A site that mixes greasy side chains with charged groups and exposed backbone poses an awkward problem: a binder has to cover the former without leaving the latter short of partners. Here the site belonged to a Rab-GAP TBC domain-containing protein from Ancylostoma, and the binder was a nanobody.

Target: MCRFTEIFPDCRKLAKLLDNKKSVPELESFMTLYCKKRNVDYKKDSGWIVVLEKILKFDLPPEHLFNVFFAFTTKYIPKETKENAQIYDLFRLLLQYHDPQISSHLDSLKYSPYCYASLWFSTILAGSVDDAVCKALWELYIEKGDPFLIFYMALVLVINARDQLLQVGLEHRESLGPRN

Starting nanobody: DVQLVESGGGLVQPGGSLRLSCAASGRTISDYAMGWFRQAPGKAREFVVAIGWDGRTLDAVSLEGRFTISRDNAKNTVYLQINSLRPEDTAVYYCASSRYPLDPLAIILGQLDYWGQGTLVTVSS

Predicted structure:
């Protein structure tokens, strides 16, 4: 049960991002078929348009495009990526195990993994790292099929940035009082 | 097309204040994370301050709270208030934004797709 009227704005944005290599009607037909095959409504602000953008940039053969998109969105993207999803509790535990200092620091800033990693999990890094890194990760996904790869990559991203993260604090107004 | 245009840079004396502006077009800034970065001559670009879609802010601790981000949604503009200016604050200041709605922590983790041209701030002794 796809809500076709909600597809149009996202496909228009995607057509622009692809420099009109794909027309808006082509993209709408793709998403309509996808929604029908899954028996789901289109989710506005989902990671689907971001995933599709990246797959289209990888210049895959047309016969593979739908199957790769279907696999990523149904197998590799976690079923639940909203604020209360268990994946964020798991990730926090993994982060605490591997780098207790940065885990403590992020807790002191009152940032749960949802706050910074939700896009990572919902798009398998498609909107979050440069294209070369994203392509390498997705090739590994296609080769190995391990849905846990995103957890390892997310850990690497946070831990590699620990020195930058440790230098960040909650903003204070100069001479005025409480934090915003 | 998203476009960010900084303005307000110039020559200021130490101890002074300056407000930089970043006018955005092609999107509604209240839906997105926005950040300020700076690059001094011969140095790497560094994080200054960010604001997320929910209005939460983060700053670089080394800047001692002298830099404050704000936004005016009606003008689709983000501001950087710089107080107690020092010679080491001399830099080109850049406004940047993510492609997607994110919290300000994600800005630090390198999820920025749109950058302005920069505006020069010179603090002369």
């Amino acid at each position: 049960m796809c809500r076709f009227t909600e597809i149009f704005p996202d496909c228009r944005k995607l057509a622009k991002l692809l420099d009109n290599k794909k027309s808006v009607p082509e993209l709408e037909s793709f998403m309509t078929l996808y929604c029908k095959k899954r028996n789901v409504d289109y989710k506005k602000d989902s990671g689907w348009i971001v995933v599709l953008e990246k797959i289209l940039k990888f210049d895959l053969p047309p016969e593979h495009l739908f199957n790769v998109f279907f696999a990523f969105t149904t197998k590799y993207i976690p079923k639940e990526t909203k604020e209360n999803a268990q994946i964020y509790d798991l990730f926090r535990l993994l982060l605490q195990y591997h780098d207790p200092q940065i885990s403590s620091h992020l807790d002191s800033l009152k940032y749960s993994p949802y706050c910074y990693a939700s896009l990572w999990f919902s798009t398998i890094l498609a909107g979050s790292v440069d294209d070369a890194v994203c392509k390498a990760l997705w090739e590994l996904y296609i080769e190995k099929g391990d849905p846990f790869l995103i957890f390892y990559m997310a850990l690497v991203l946070v831990i590699n940035a620990r020195d930058q993260l440790l230098q960040v604090g909650l903003e204070h107004r100069e001479s005025l009082g409480p934090r915003n | 097309d998203v476009q960010l245009v900084e303005s307000g840079g110039g020559l200021v004396q130490p101890g002074g204040s300056l407000r930089l502006s970043c006018a955005a077009s092609g999107r509604t800034i209240s839906d997105y994370a926005m950040g300020w970065f700076r690059q001094a001559p011969g140095k790497a670009r560094e994080f200054v301050v960010a604001i997320g879609w929910d209005g939460r802010t983060l700053d670089a601790v080394s800047l001692e709270g002298r830099f404050t981000i704000s936004r005016d949604n009606a003008k689709n503009t983000v501001y950087l208030q710089i107080n107690s200016l020092r010679p080491e604050d001399t830099a080109v200041y850049y406004c940047a934004s993510s492609r997607y709605p994110l919290d300000p922590l994600a800005i630090i983790l390198g999820q920025l797709d749109y950058w302005g041209q920069g505006t020069l701030v010179t603090v002369s002794s």

Every structure, gain, loss and tie below was computed rather than measured. Residues are numbered sequentially along each chain, not by an antibody scheme.

## Design 1: Positions 103 and 104

In the binder's CDR3 loop, Asp103Tyr + Pro104Lys greatly weakened predicted binding. Both original residues had rested against target Tyr111, and Asp103 also met target Cys115. The variant could not be placed reliably, so its contacts offered no explanation.

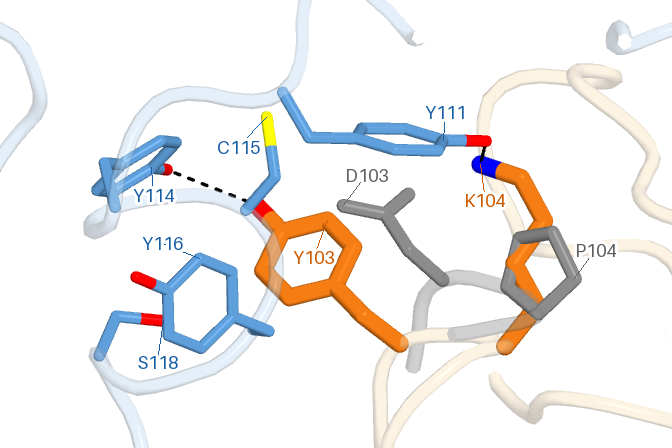
Asp103Tyr + Pro104Lys near target Tyr111 and Cys115, with old side chains gray, new ones orange and target residues blue. Throughout, dashed lines are the polar contacts of just the one model drawn; the text counts only contacts that most of the models share.

## Design 2: Positions 99 and 108

Arg99Thr + Ile108Val, also in CDR3, was a strongly affinity-reducing change in the model. Threonine gave up arginine's salt bridge to target Glu53, while valine still reached target Val168 as the binder shifted. The lost charge pair was a plausible cause, though it was not tested alone.

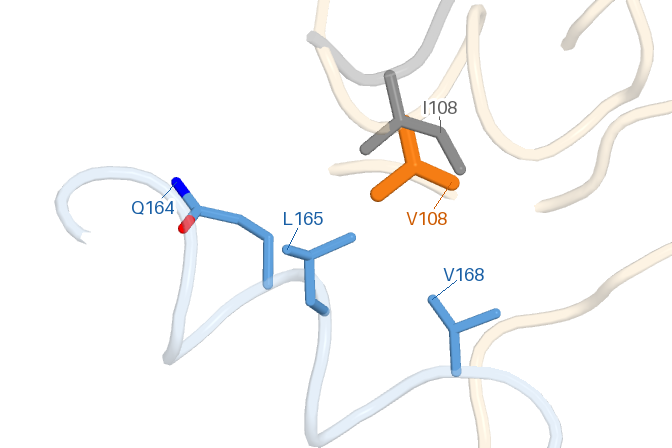
Ile108Val beside target Gln164, Leu165 and Val168.

## Design 3: Positions 110 and 111

Gly110Asn + Gln111Thr, compared with the start, was predicted to enhance affinity. Where CDR3's glycine had no lasting contact, asparagine hydrogen-bonded to target Trp120 and Ser128. Threonine exchanged glutamine's packing against Trp120 for contact with target Val129 and a backbone hydrogen bond to Ser128. These gains apparently outweighed losses elsewhere, including binder Thr57's bond to target Glu171. This design became the current lead.

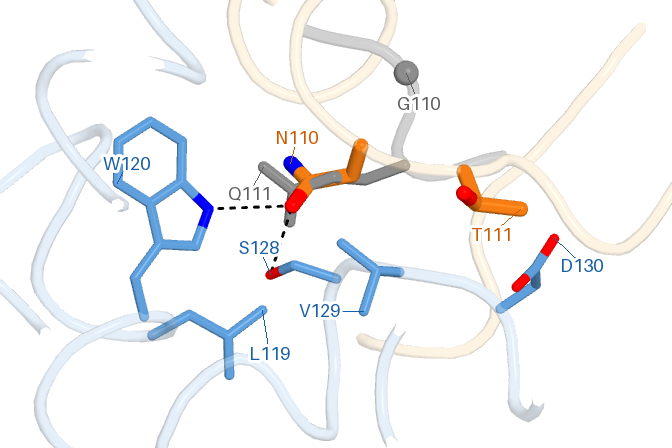
Gly110Asn + Gln111Thr near target Trp120, Ser128 and Val129, with the old binder overlaid on the new pose.

## Design 4: Positions 57 and 108

With Thr57Ile + Ile108Glu, the target was expected to be held far more weakly. CDR2's position 57, previously peripheral, gained a backbone hydrogen bond to target Glu171. However, position 108 lost target Leu165 and Val168, and the binder moved. A carboxylate probably suited that oily surface poorly.

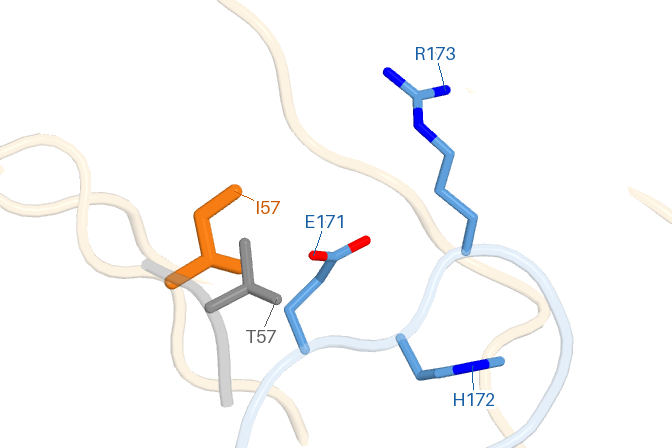
Thr57Ile beside target Glu171, His172 and Arg173.

## Design 5: Positions 31 and 105

Spanning CDR1 and CDR3, Asp31Arg + Leu105Arg sharply weakened modelled binding. Position 31 had no stable contact before or after. Leu105 had nestled among target Leu106, Tyr111, Tyr116 and Leu165, of which arginine kept only Tyr111 in a shifted pose. Its new salt bridge to target Glu171 seemed poor compensation for that hydrophobic packing.

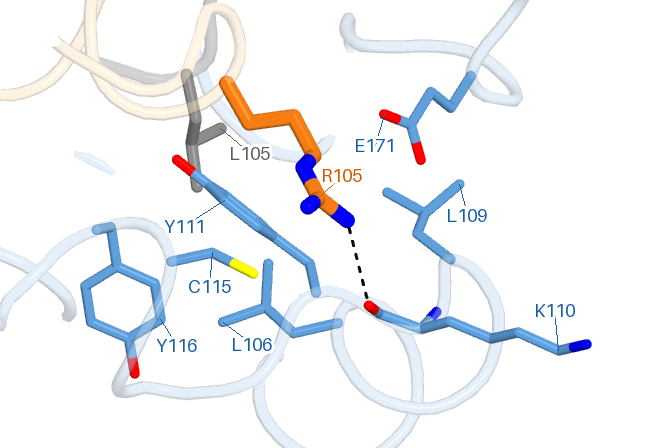
Leu105Arg with target Leu106, Tyr111, Tyr116 and Glu171.

## Design 6: Positions 101 and 105

The CDR3 variant Pro101Val + Leu105Ser brought a large drop in computed affinity. Valine lost proline's contact with target Ile7, serine retained only target Tyr111, and the binder changed position. Like arginine, serine probably lacked the nonpolar shape to fill leucine's place.

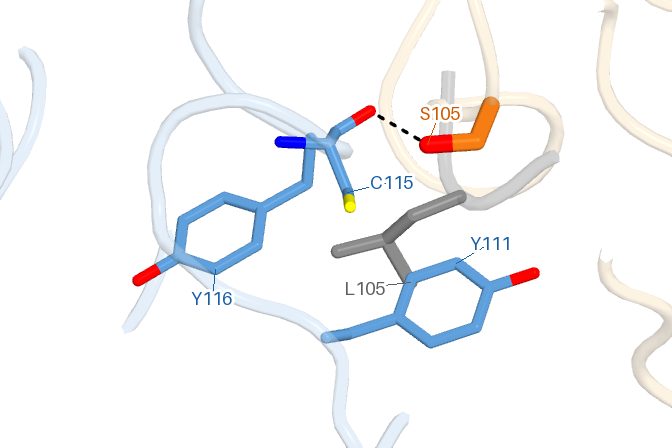
Leu105Ser near target Tyr111, Cys115 and Tyr116, with the old binder overlaid on the new pose.

## Design 7: Positions 58 and 108

Leu58Met + Ile108His was predicted to reduce affinity far below the current lead's. In CDR2, methionine traded target Leu170 for Val168, while histidine kept target Leu165 and Val168. The cost may have been indirect: as the pose changed, binder Leu105 lost target Tyr116 and binder Leu109 lost target Leu165.

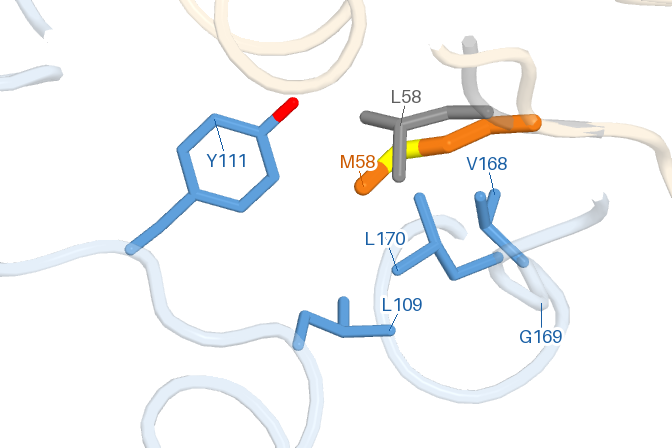
Leu58Met among target Leu109, Tyr111, Val168 and Leu170.

## Design 8: Positions 31 and 110

Adopting Asp31Gly + Asn110Ala would have loosened the predicted hold on the target. Position 31 remained without a partner, while alanine only grazed target Ser128 and could not reproduce asparagine's hydrogen bonds to it and target Trp120. That made position 110 the likelier cause.

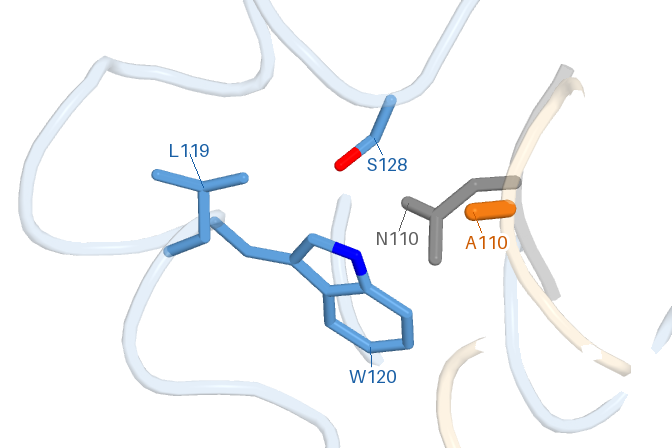
Asn110Ala beside target Leu119, Trp120 and Ser128.

## Design 9: Positions 31 and 108

In CDR1 and CDR3, Asp31Glu + Ile108Leu left predicted binding about as it was. The longer glutamate reached target Ile7, and leucine lost target Gln164 but kept Leu165 and Val168. A similarly sized aliphatic side chain appeared to do much the same job. Neither replacement was carried forward.

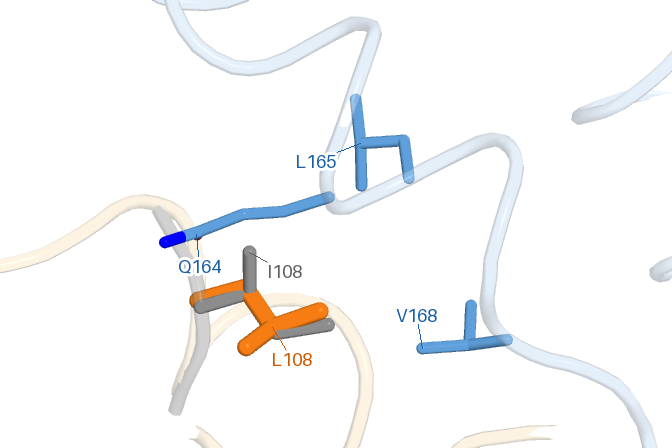
Ile108Leu beside target Gln164, Leu165 and Val168.

## Design 10: Positions 59 and 109

Asp59Asn + Leu109Lys was a heavily affinity-reducing change in the model. CDR2's position 59 kept its backbone bond to target Gly169 and shed a negative charge near target Glu171. But binder Leu109 had lain against target Tyr116, Trp120 and Leu165, whereas lysine merely brushed target Ala161 in an altered pose. Bringing a charge to that hydrophobic patch was the probable problem.

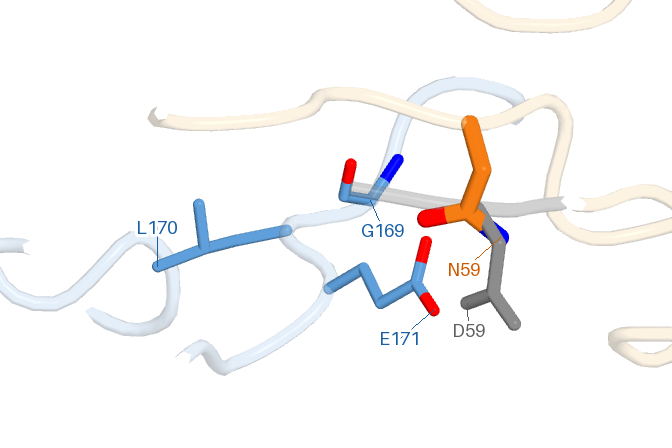
Asp59Asn beside target Gly169, Leu170 and Glu171.

## Design 11: Positions 100 and 110

Tyr100Ile + Asn110Lys, both in CDR3, was predicted to reduce affinity steeply. Tyrosine had touched target Pro9, Val50 and Gly127 and hydrogen-bonded to target Glu53, while isoleucine met only target Leu119. Lysine lost asparagine's hydrogen bonds, and binder Thr111 came away from target Ser128 as the pose moved. Either replacement could have been responsible.

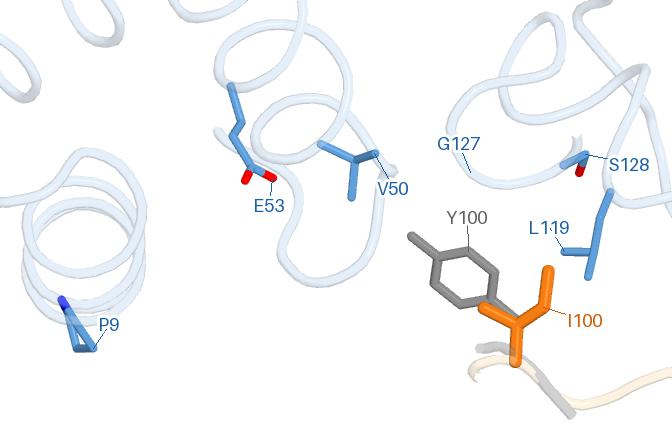
Tyr100Ile with target Pro9, Val50, Glu53 and Leu119.

## Design 12: Positions 56 and 109

With Arg56Phe + Leu109Asp, the expected grip on the target was much weaker. CDR2's Arg56 had leaned on target Tyr111. No dependable complex emerged to explain the result, although, as with lysine, a charge had replaced the leucine facing target Tyr116 and Trp120.

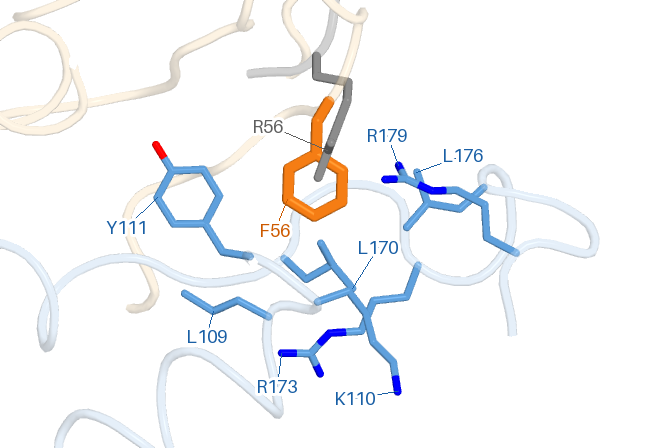
Arg56Phe near target Leu109, Lys110 and Tyr111.

## Design 13: Positions 55 and 110

Across CDR2 and CDR3, Gly55Asn + Asn110Lys greatly weakened computed binding. Position 55 only skimmed the target in either form. Lysine found no steady partner, the binder shifted, and its Thr111 again lost target Ser128 and Val129. The repetition suggested that a long, charged side chain fitted badly where the compact amide had bonded.

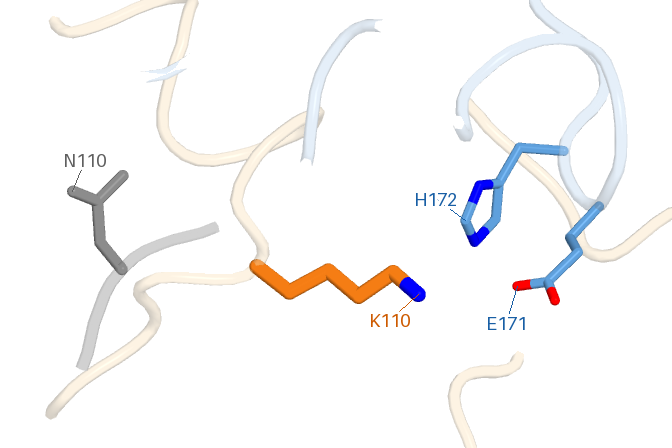
Asn110Lys with target Glu171 and His172, the old binder overlaid on the new pose.

## Design 14: Positions 102 and 104

The CDR3 variant Leu102Gly + Pro104Phe was a major loss for predicted affinity. Glycine gave up most of leucine's contact with target Phe4 and Leu119, while phenylalanine, like proline, met target Tyr111. Removing the proline may have disturbed the loop's shape, but the contacts did not settle the cause.

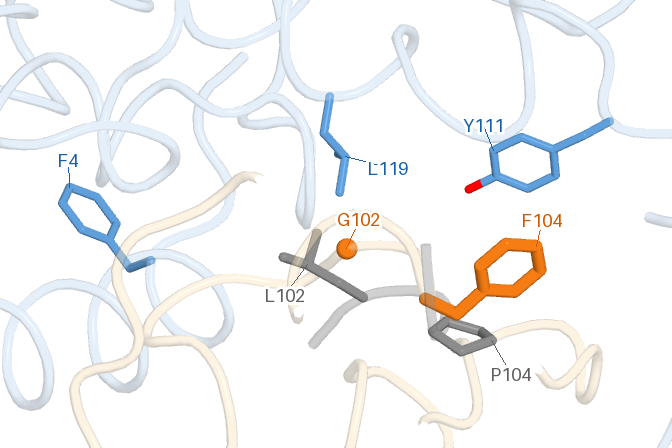
Leu102Gly + Pro104Phe near target Phe4, Tyr111 and Leu119.

## Design 15: Positions 99 and 108

Arg99Lys + Ile108Gly, compared with the current lead, was predicted to reduce affinity severely. Lysine preserved the charge that had paired with target Glu53, but glycine removed the side chain covering target Leu165 and Val168. The resulting pose was too uncertain to show which mattered.

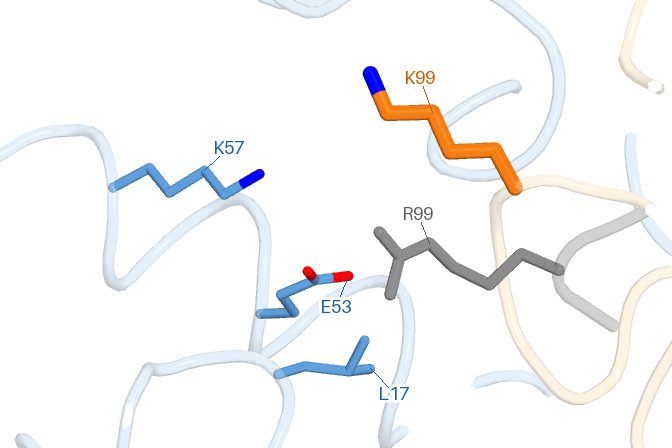
Arg99Lys with target Leu17, Glu53 and Lys57.

## Design 16: Positions 101 and 102

With Pro101Gly + Leu102Ser, the target was expected to be held more tightly. These CDR3 positions exchanged packing against target Ile7, Phe4 and Leu119 for hydrogen bonds from their backbone to target Glu6. Replacing proline frees a backbone NH, and the smaller residues may have let the loop approach the glutamate. The gain came even though binder Leu105 lost target Leu106 and Leu165, and binder Asn110 lost its bond to target Ser128. This became the current lead.

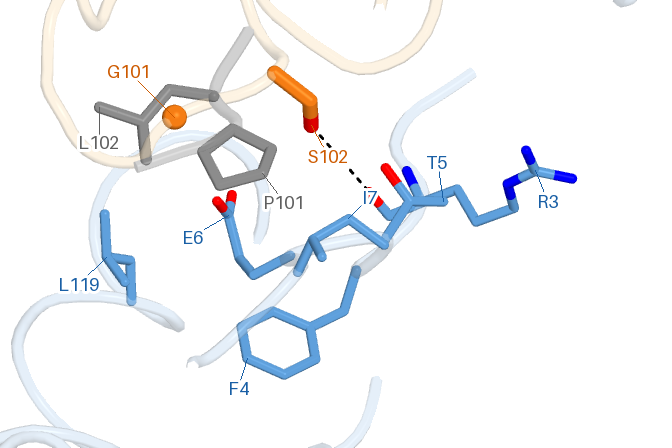
Pro101Gly + Leu102Ser beside target Phe4, Glu6, Ile7 and Leu119.

## Design 17: Positions 59 and 108

In CDR2 and CDR3, Asp59Glu + Ile108Lys weakened predicted binding. Glutamate kept the backbone bond to target Gly169 and added a hydrogen bond to target His172, while lysine traded target Leu165 for Gln164. More hydrogen bonds appeared elsewhere, but they apparently could not offset a charge at the hydrophobic contact.

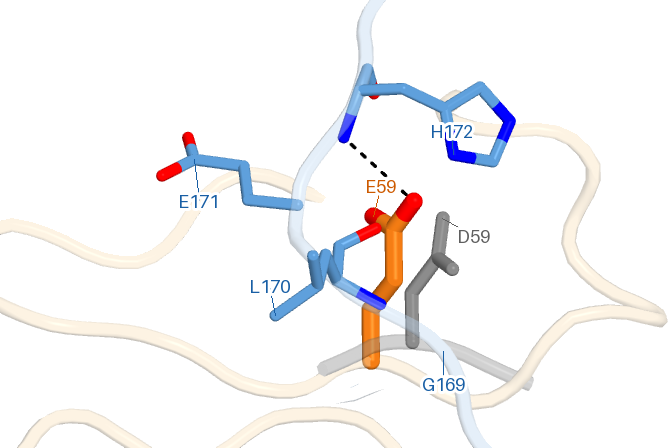
Asp59Glu beside target Gly169, Glu171 and His172.

## What this target wants

The best overall was design 16, carrying Pro101Gly + Leu102Ser + Gly110Asn + Gln111Thr. It was predicted to bind far better than the start, with a confidently modelled interface.

Final nanobody: DVQLVESGGGLVQPGGSLRLSCAASGRTISDYAMGWFRQAPGKAREFVVAIGWDGRTLDAVSLEGRFTISRDNAKNTVYLQINSLRPEDTAVYYCASSRYGSDPLAIILNTLDYWGQGTLVTVSS

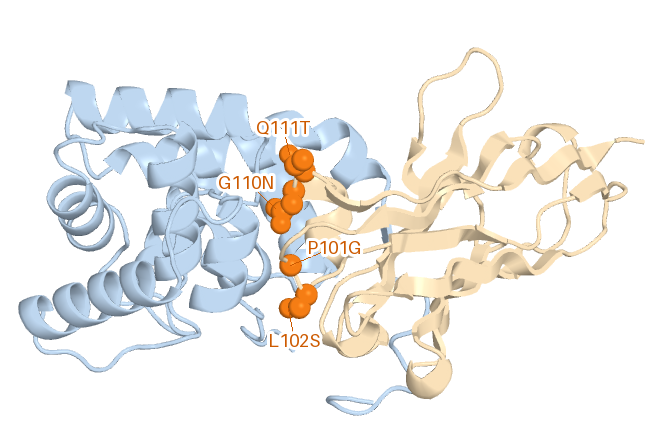
The final complex, with the target pale blue, the binder pale orange and side chains that differ from the start as orange spheres.

The predictions favored a hydrophobic center in CDR3: leucines at binder positions 105 and 109 and isoleucine or leucine at 108, together covering target Tyr111, Tyr116, Trp120, Leu165 and Val168. Around it, the best design kept binder Arg99 paired with target Glu53 and the aromatic Tyr100 against target Pro9 and Val50. Binder Asp59 and Val61 supplied backbone bonds to target Gly169 and Gln167.

The predicted gains came from compact residues making hydrogen bonds on either side of that center: binder Gly101 and Ser102 to target Glu6, and binder Asn110 and Thr111 to target Trp120, Ser128 and Asp130. Because replacements always came in pairs, each individual role remained an inference. With that caution, the predictions favored keeping binder Pro104 and avoiding charged or much smaller side chains in the hydrophobic center, as well as lysine or alanine at binder position 110.